# Tuning a nanobody against a histidine kinase dimerisation domain

The target is a Planctomycetota protein annotated as containing a histidine kinase dimerisation/phosphoacceptor domain. The site is a largely helical surface with hydrophobic side chains among polar and charged ones.

Target sequence: MSVEDEPTPAADEQRAGDLRQLEHDIKSYLNVVSMGLFALEGVKDEPDKVADLCKTIEEDGVKPLKGIVAEIVALARNAQK

Starting nanobody: QVQLQESGGGLVQAGGSLRLSCAASGNVDSIEDMGWYRQAPGKEREFVAGINSGLTLYADSVKGRFTISRDNAKNTVYLQMNSLKPEDTAVYYCAAGLSGDTGHYWGQGTQVTVSS

All structures and binding outcomes here come from computation, and none has been measured. Numbering runs sequentially along each chain, without an antibody scheme. Substitutions are always in the binder, and each variant is compared with the parent, the best design so far.

## A95V and G97W

With A95V and G97W, the binder is predicted to grip the target worse. In the parent, CDR3's A95 rests against target F38, while G97 only grazes it. The variant has no reliable pose. Added bulk may crowd the ring, but either substitution could be responsible.

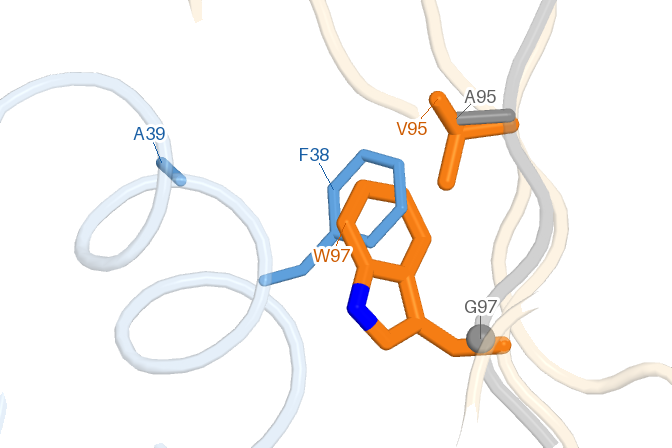
G97W and A95V overlaid on the parent's pose near target F38 and A39, with old side chains gray, new ones orange and target residues blue. The close-ups each come from a single predicted structure, whose polar contacts are dashed; the text follows the consensus of the predictions, so the two can differ.

## N52D and H104Y

Owing to N52D and H104Y, the modelled complex weakens. In the parent, N52 in CDR2 hydrogen-bonds to the backbone of target N31, and H104 in CDR3 to target E41 and the F38 backbone. Aspartate cannot donate a hydrogen bond as asparagine does, and tyrosine outreaches histidine. Either could matter, but no dependable pose emerges to tell us.

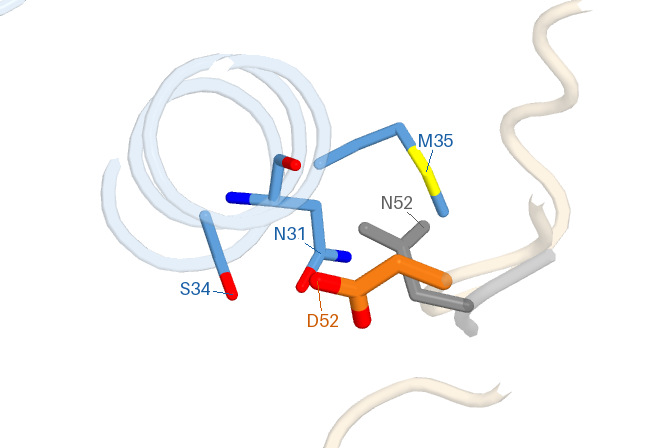
N52D overlaid on the parent's pose beside target N31, S34 and M35.

## S53L and L55W

Once S53L and L55W are in place, the binder is expected to bind more loosely. In the parent's CDR2, S53 hydrogen-bonds to target N31 and L55 lies against target V32 and M35. The variant cannot be placed confidently, perhaps because of the missing hydroxyl or the bulky indole.

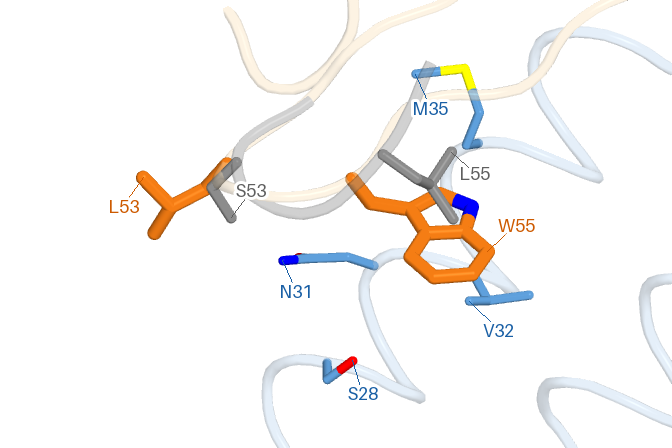
L55W and S53L with target S28, N31, V32 and M35.

## G35L and T102S

With G35L and T102S, the predicted grip is far better. Binder G35, in CDR1, hardly reaches target F38, whereas leucine packs against target M35, F38 and A39. CDR3 position 102 stays marginal, brushing target F38 instead of E41.

The pose shifts too. Framework Y37 moves its hydrogen bond from the backbone of target F38 to that of A39 and picks up V43, while binder D33 loses target S34. Leucine filling a hydrophobic gap is the likeliest explanation, though it is not tested alone. This variant becomes the parent.

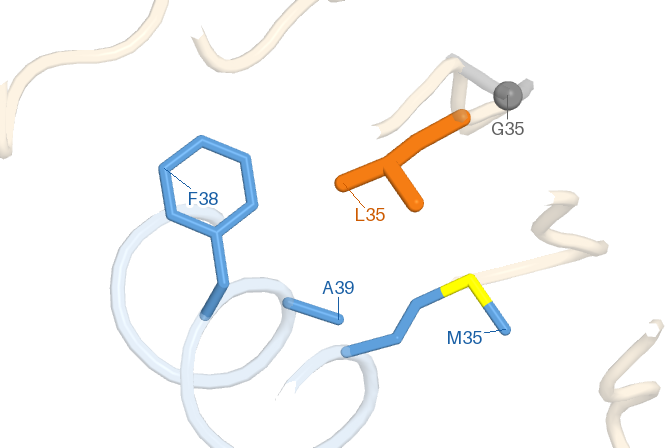
G35L against target M35, F38 and A39, with the old binder laid onto the new pose.

## L35S and G97P

Owing to L35S and G97P, the complex is predicted to weaken sharply, with no convincing pose. Serine cannot replace leucine's hydrophobic contact with target M35, F38 and A39. Proline could also distort CDR3, where G97 just skims target F38.

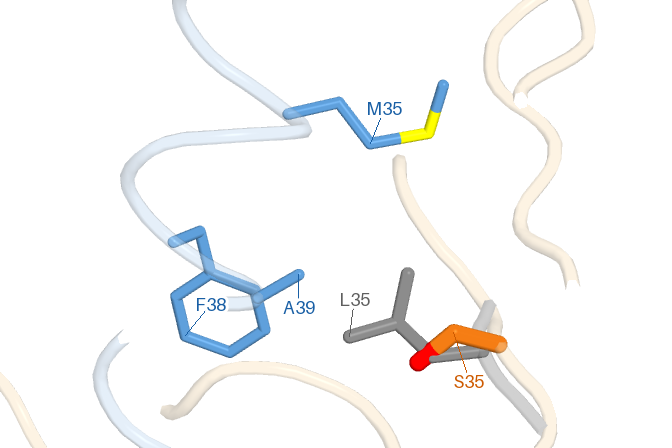
L35S overlaid on the parent's pose by target M35, F38 and A39.

## N52K

Once N52K is adopted, the binder is computed to bind more tightly. Asparagine's hydrogen bond to the target N31 backbone gives way to lysine packing on both N31 and M35, while binder D33 slips off target M35. Lysine's long aliphatic stem may suit this surface, with its charge left near solvent. N52K is carried forward.

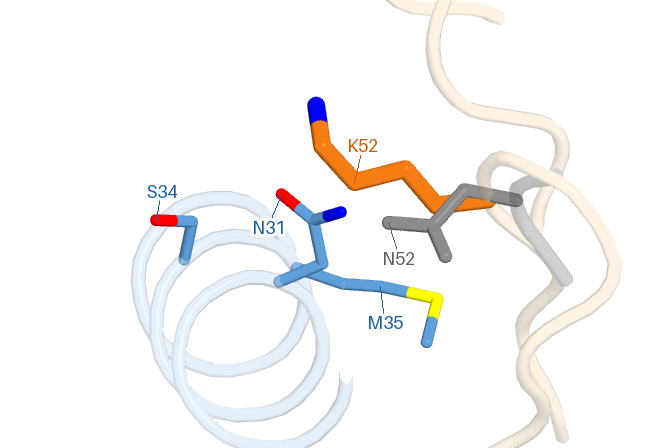
N52K beside target N31, S34 and M35.

## G50L and L55I

With G50L and L55I, the modelled grip is far worse. In the parent's CDR2, G50 lightly touches target M35, and L55 covers target S28, N31 and V32. The variant's pose is unresolved. Leucine may not fit at 50, or isoleucine's branching may disturb the loop.

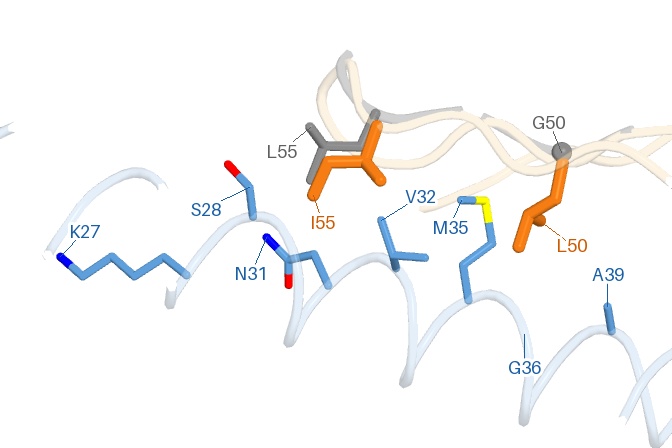
L55I and G50L overlaid on the parent's pose along target K27, S28, N31, V32, M35, G36 and A39.

## I51L

After I51L, the predicted complex holds about as before. Both side chains at this CDR2 position only graze target M35, so there is probably little to gain or lose. The parent stays.

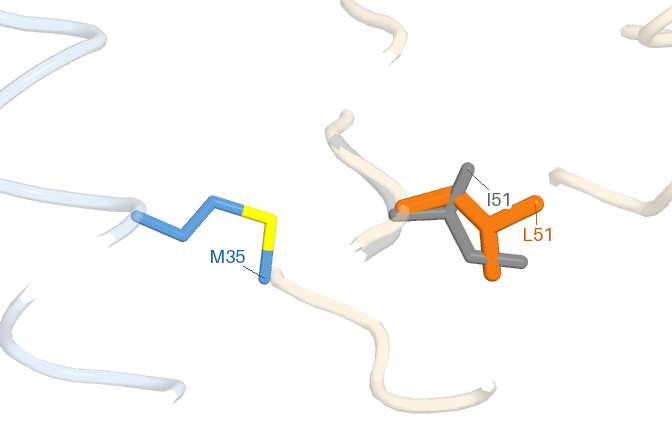
I51L near target M35.

## K52N and H104L

Once K52N and H104L are made, the binder is expected to bind more loosely. N52 recovers its hydrogen bond to the target N31 backbone. H104 had packed on target F38, E41 and G42, but leucine keeps only E41, and binder L35 loses F38 as well. That thinner coverage may hurt, although undoing N52K could explain the result by itself.

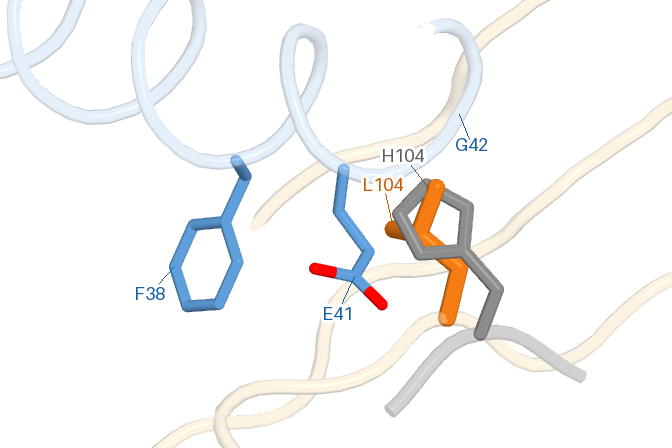
H104L with target F38, E41 and G42.

## K52Y and H104R

With K52Y and H104R, the computed grip is far worse, and no trustworthy pose remains. A rigid ring replaces the lysine lying on target N31 and M35, and a long cation replaces the histidine on target F38, E41 and G42. Arginine might look like a partner for E41, but this pair shows no such benefit.

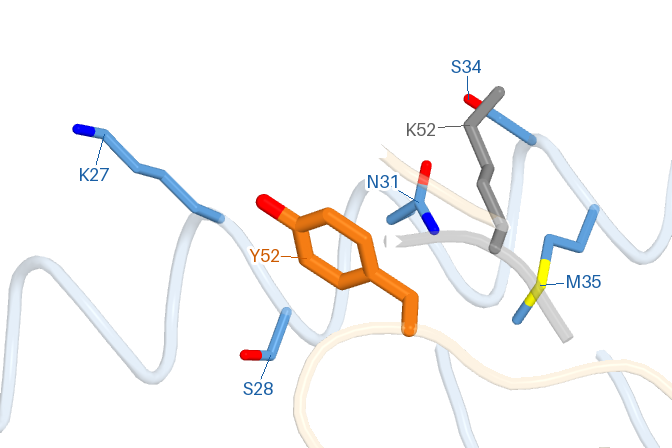
K52Y with target K27, S28, N31, S34 and M35.

## D33M

After D33M, the modelled complex is about as strong as before. In CDR1, aspartate contacts target F38, and methionine adds target M35. New hydrogen bonds also link binder K52 to target S34 and the binder R45 backbone to target E46. The contacts don't explain why this brings no gain, and the parent is kept.

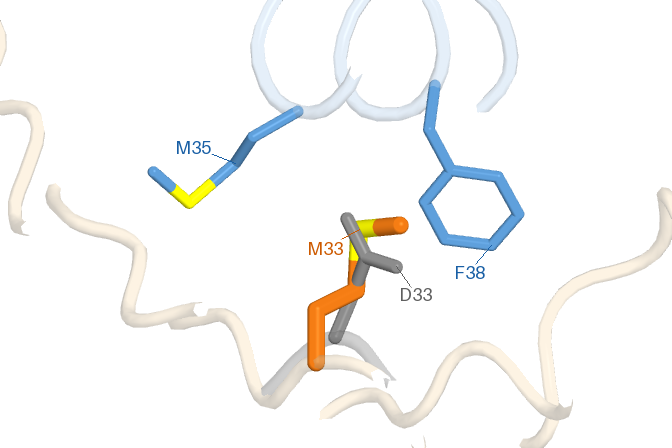
D33M next to target M35 and F38.

## S102L and G103Y

Once S102L and G103Y are introduced, predicted binding is looser. Before and after, CDR3 position 102 skims target F38 and E41, and 103 skims F38. The contacts offer no explanation, though the loop may prefer small residues here.

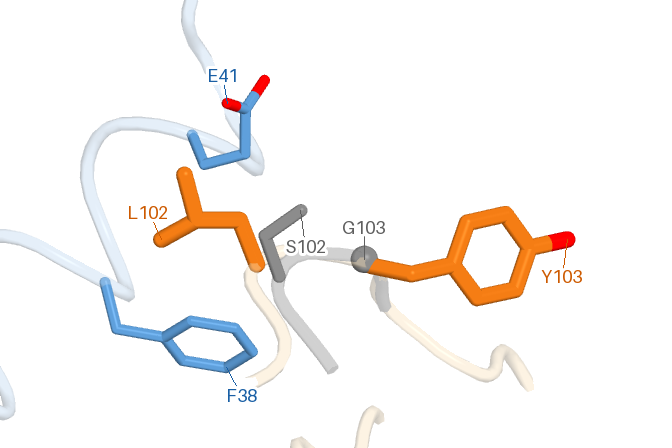
S102L and G103Y near target F38 and E41.

## L35W

With L35W, the binder is predicted to grip far worse and has no credible pose. This lone substitution shows that position 35 matters. Leucine fits against target M35, F38 and A39, where tryptophan is probably too large.

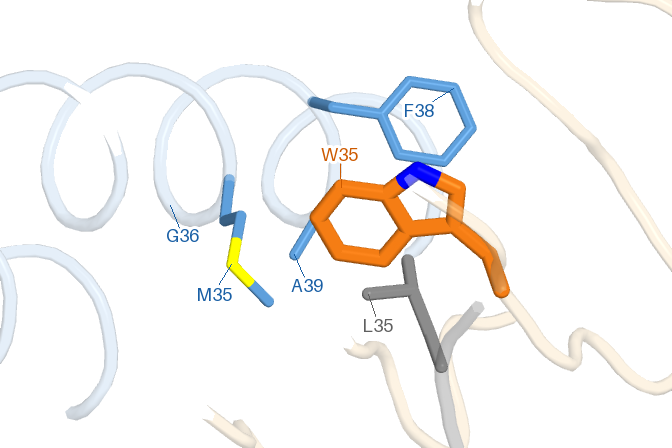
L35W with target M35, G36, F38 and A39.

## D101S and G103S

After D101S and G103S, the computed complex is essentially as strong. In CDR3, D101 has no steady target contact and G103 only brushes target F38. Both serines merely brush that ring too, consistent with a peripheral role. Neither is kept.

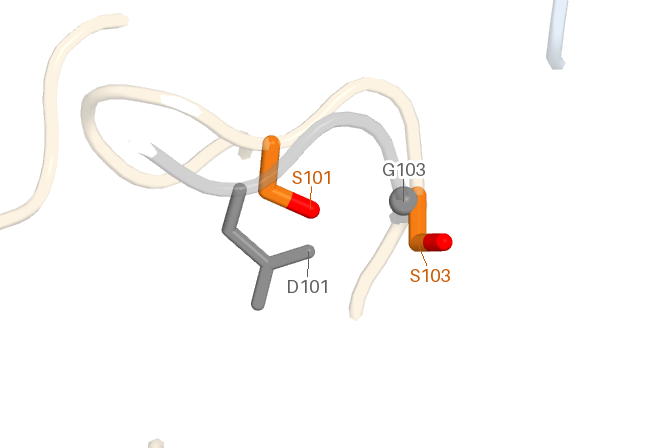
G103S and D101S, with no target residue close enough to be drawn.

## K52V

Once K52V is made, the binder is expected to bind far more loosely. It adopts a different pose, with valine on target G36 and L53 instead of lysine on N31 and M35. A short, branched hydrophobe apparently cannot stand in for lysine's reach or asparagine's hydrogen bond.

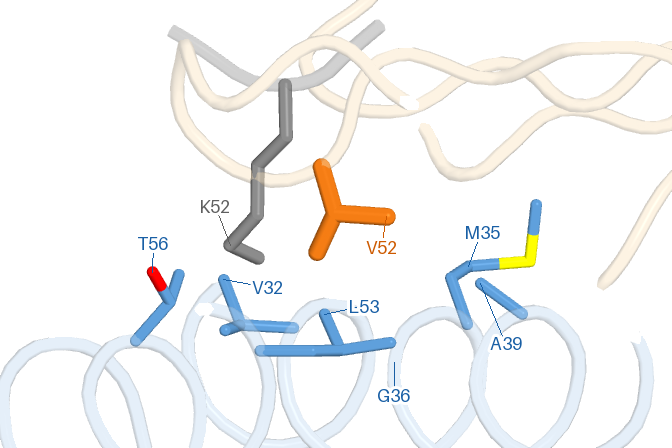
K52V with target V32, M35, G36, A39, L53 and T56, the old binder laid onto the new pose.

## L55E and L57E

With L55E and L57E, the predicted grip is far worse. E55 gains a hydrogen bond to target S28 but loses leucine's contact with V32. E57, also in CDR2, still lies on target T56 and D60, now putting like charges together. Repulsion and lost hydrophobic contact plausibly both contribute.

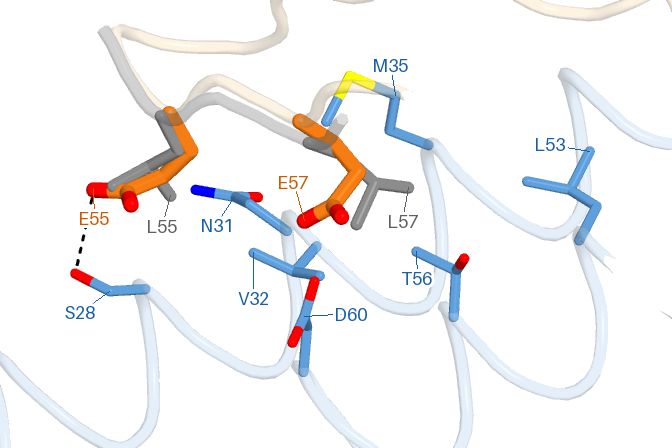
L57E and L55E with target S28, N31, V32, M35, L53, T56 and D60.

## L55G and G97K

Owing to L55G and G97K, the modelled complex strengthens. Glycine gives up leucine's packing on target S28, N31 and V32, but binder L57 now reaches target V32 and M35. K97 packs against target F38, which glycine only grazed, and binder D33 moves from F38 to M35. Trimming 55 may let CDR2 settle while lysine's flexible stem covers the ring, though their shares cannot be separated. Both are kept.

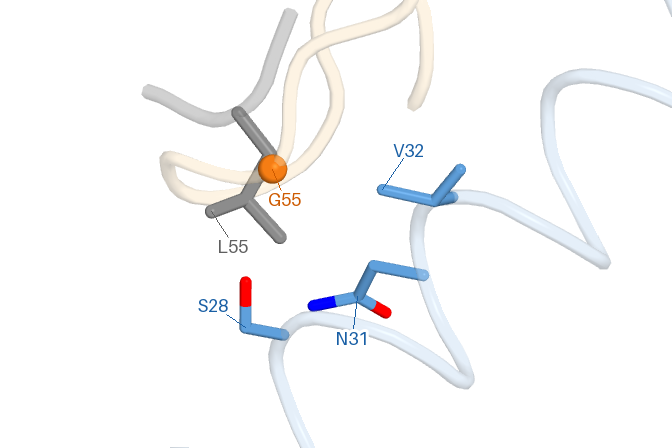
L55G beside target S28, N31 and V32.

## The resulting design

The best design carries G35L, N52K, L55G, G97K and T102S. It is predicted to bind far better than the start, with a confidently modelled interface.

Final sequence: QVQLQESGGGLVQAGGSLRLSCAASGNVDSIEDMLWYRQAPGKEREFVAGIKSGGTLYADSVKGRFTISRDNAKNTVYLQMNSLKPEDTAVYYCAAKLSGDSGHYWGQGTQVTVSS

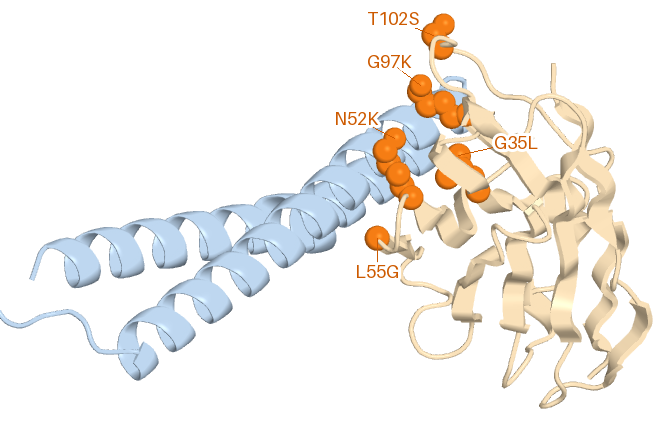
The whole final complex, with the target pale blue, the binder pale orange and side chains that differ from the start as orange spheres.

## What this target wants

The predictions favor covering target M35, F38 and A39 with a medium-sized hydrophobe, here leucine at binder position 35. Around it, they favor a long, flexible lysine at 52 over target N31 and M35, and leucine at 57 across target V32, M35, T56 and D60. Lysine at 97, against target F38, is favored together with glycine at 55. Histidine at 104 spans target F38, E41 and G42, though its replacements are only tested in pairs.

The framework contributes too. Binder Y37 hydrogen-bonds to the target A39 backbone, and binder F47 packs on target A39 and L53. Salt bridges join binder E46 to target K49 and binder K63 to target D60.

The clearest things to avoid are tryptophan at 35 and valine at 52. Paired substitutions also caution against acids at 55 and 57, and against added bulk at 50, 102 and 103. Extra contacts alone, as with D33M, need not improve predicted binding.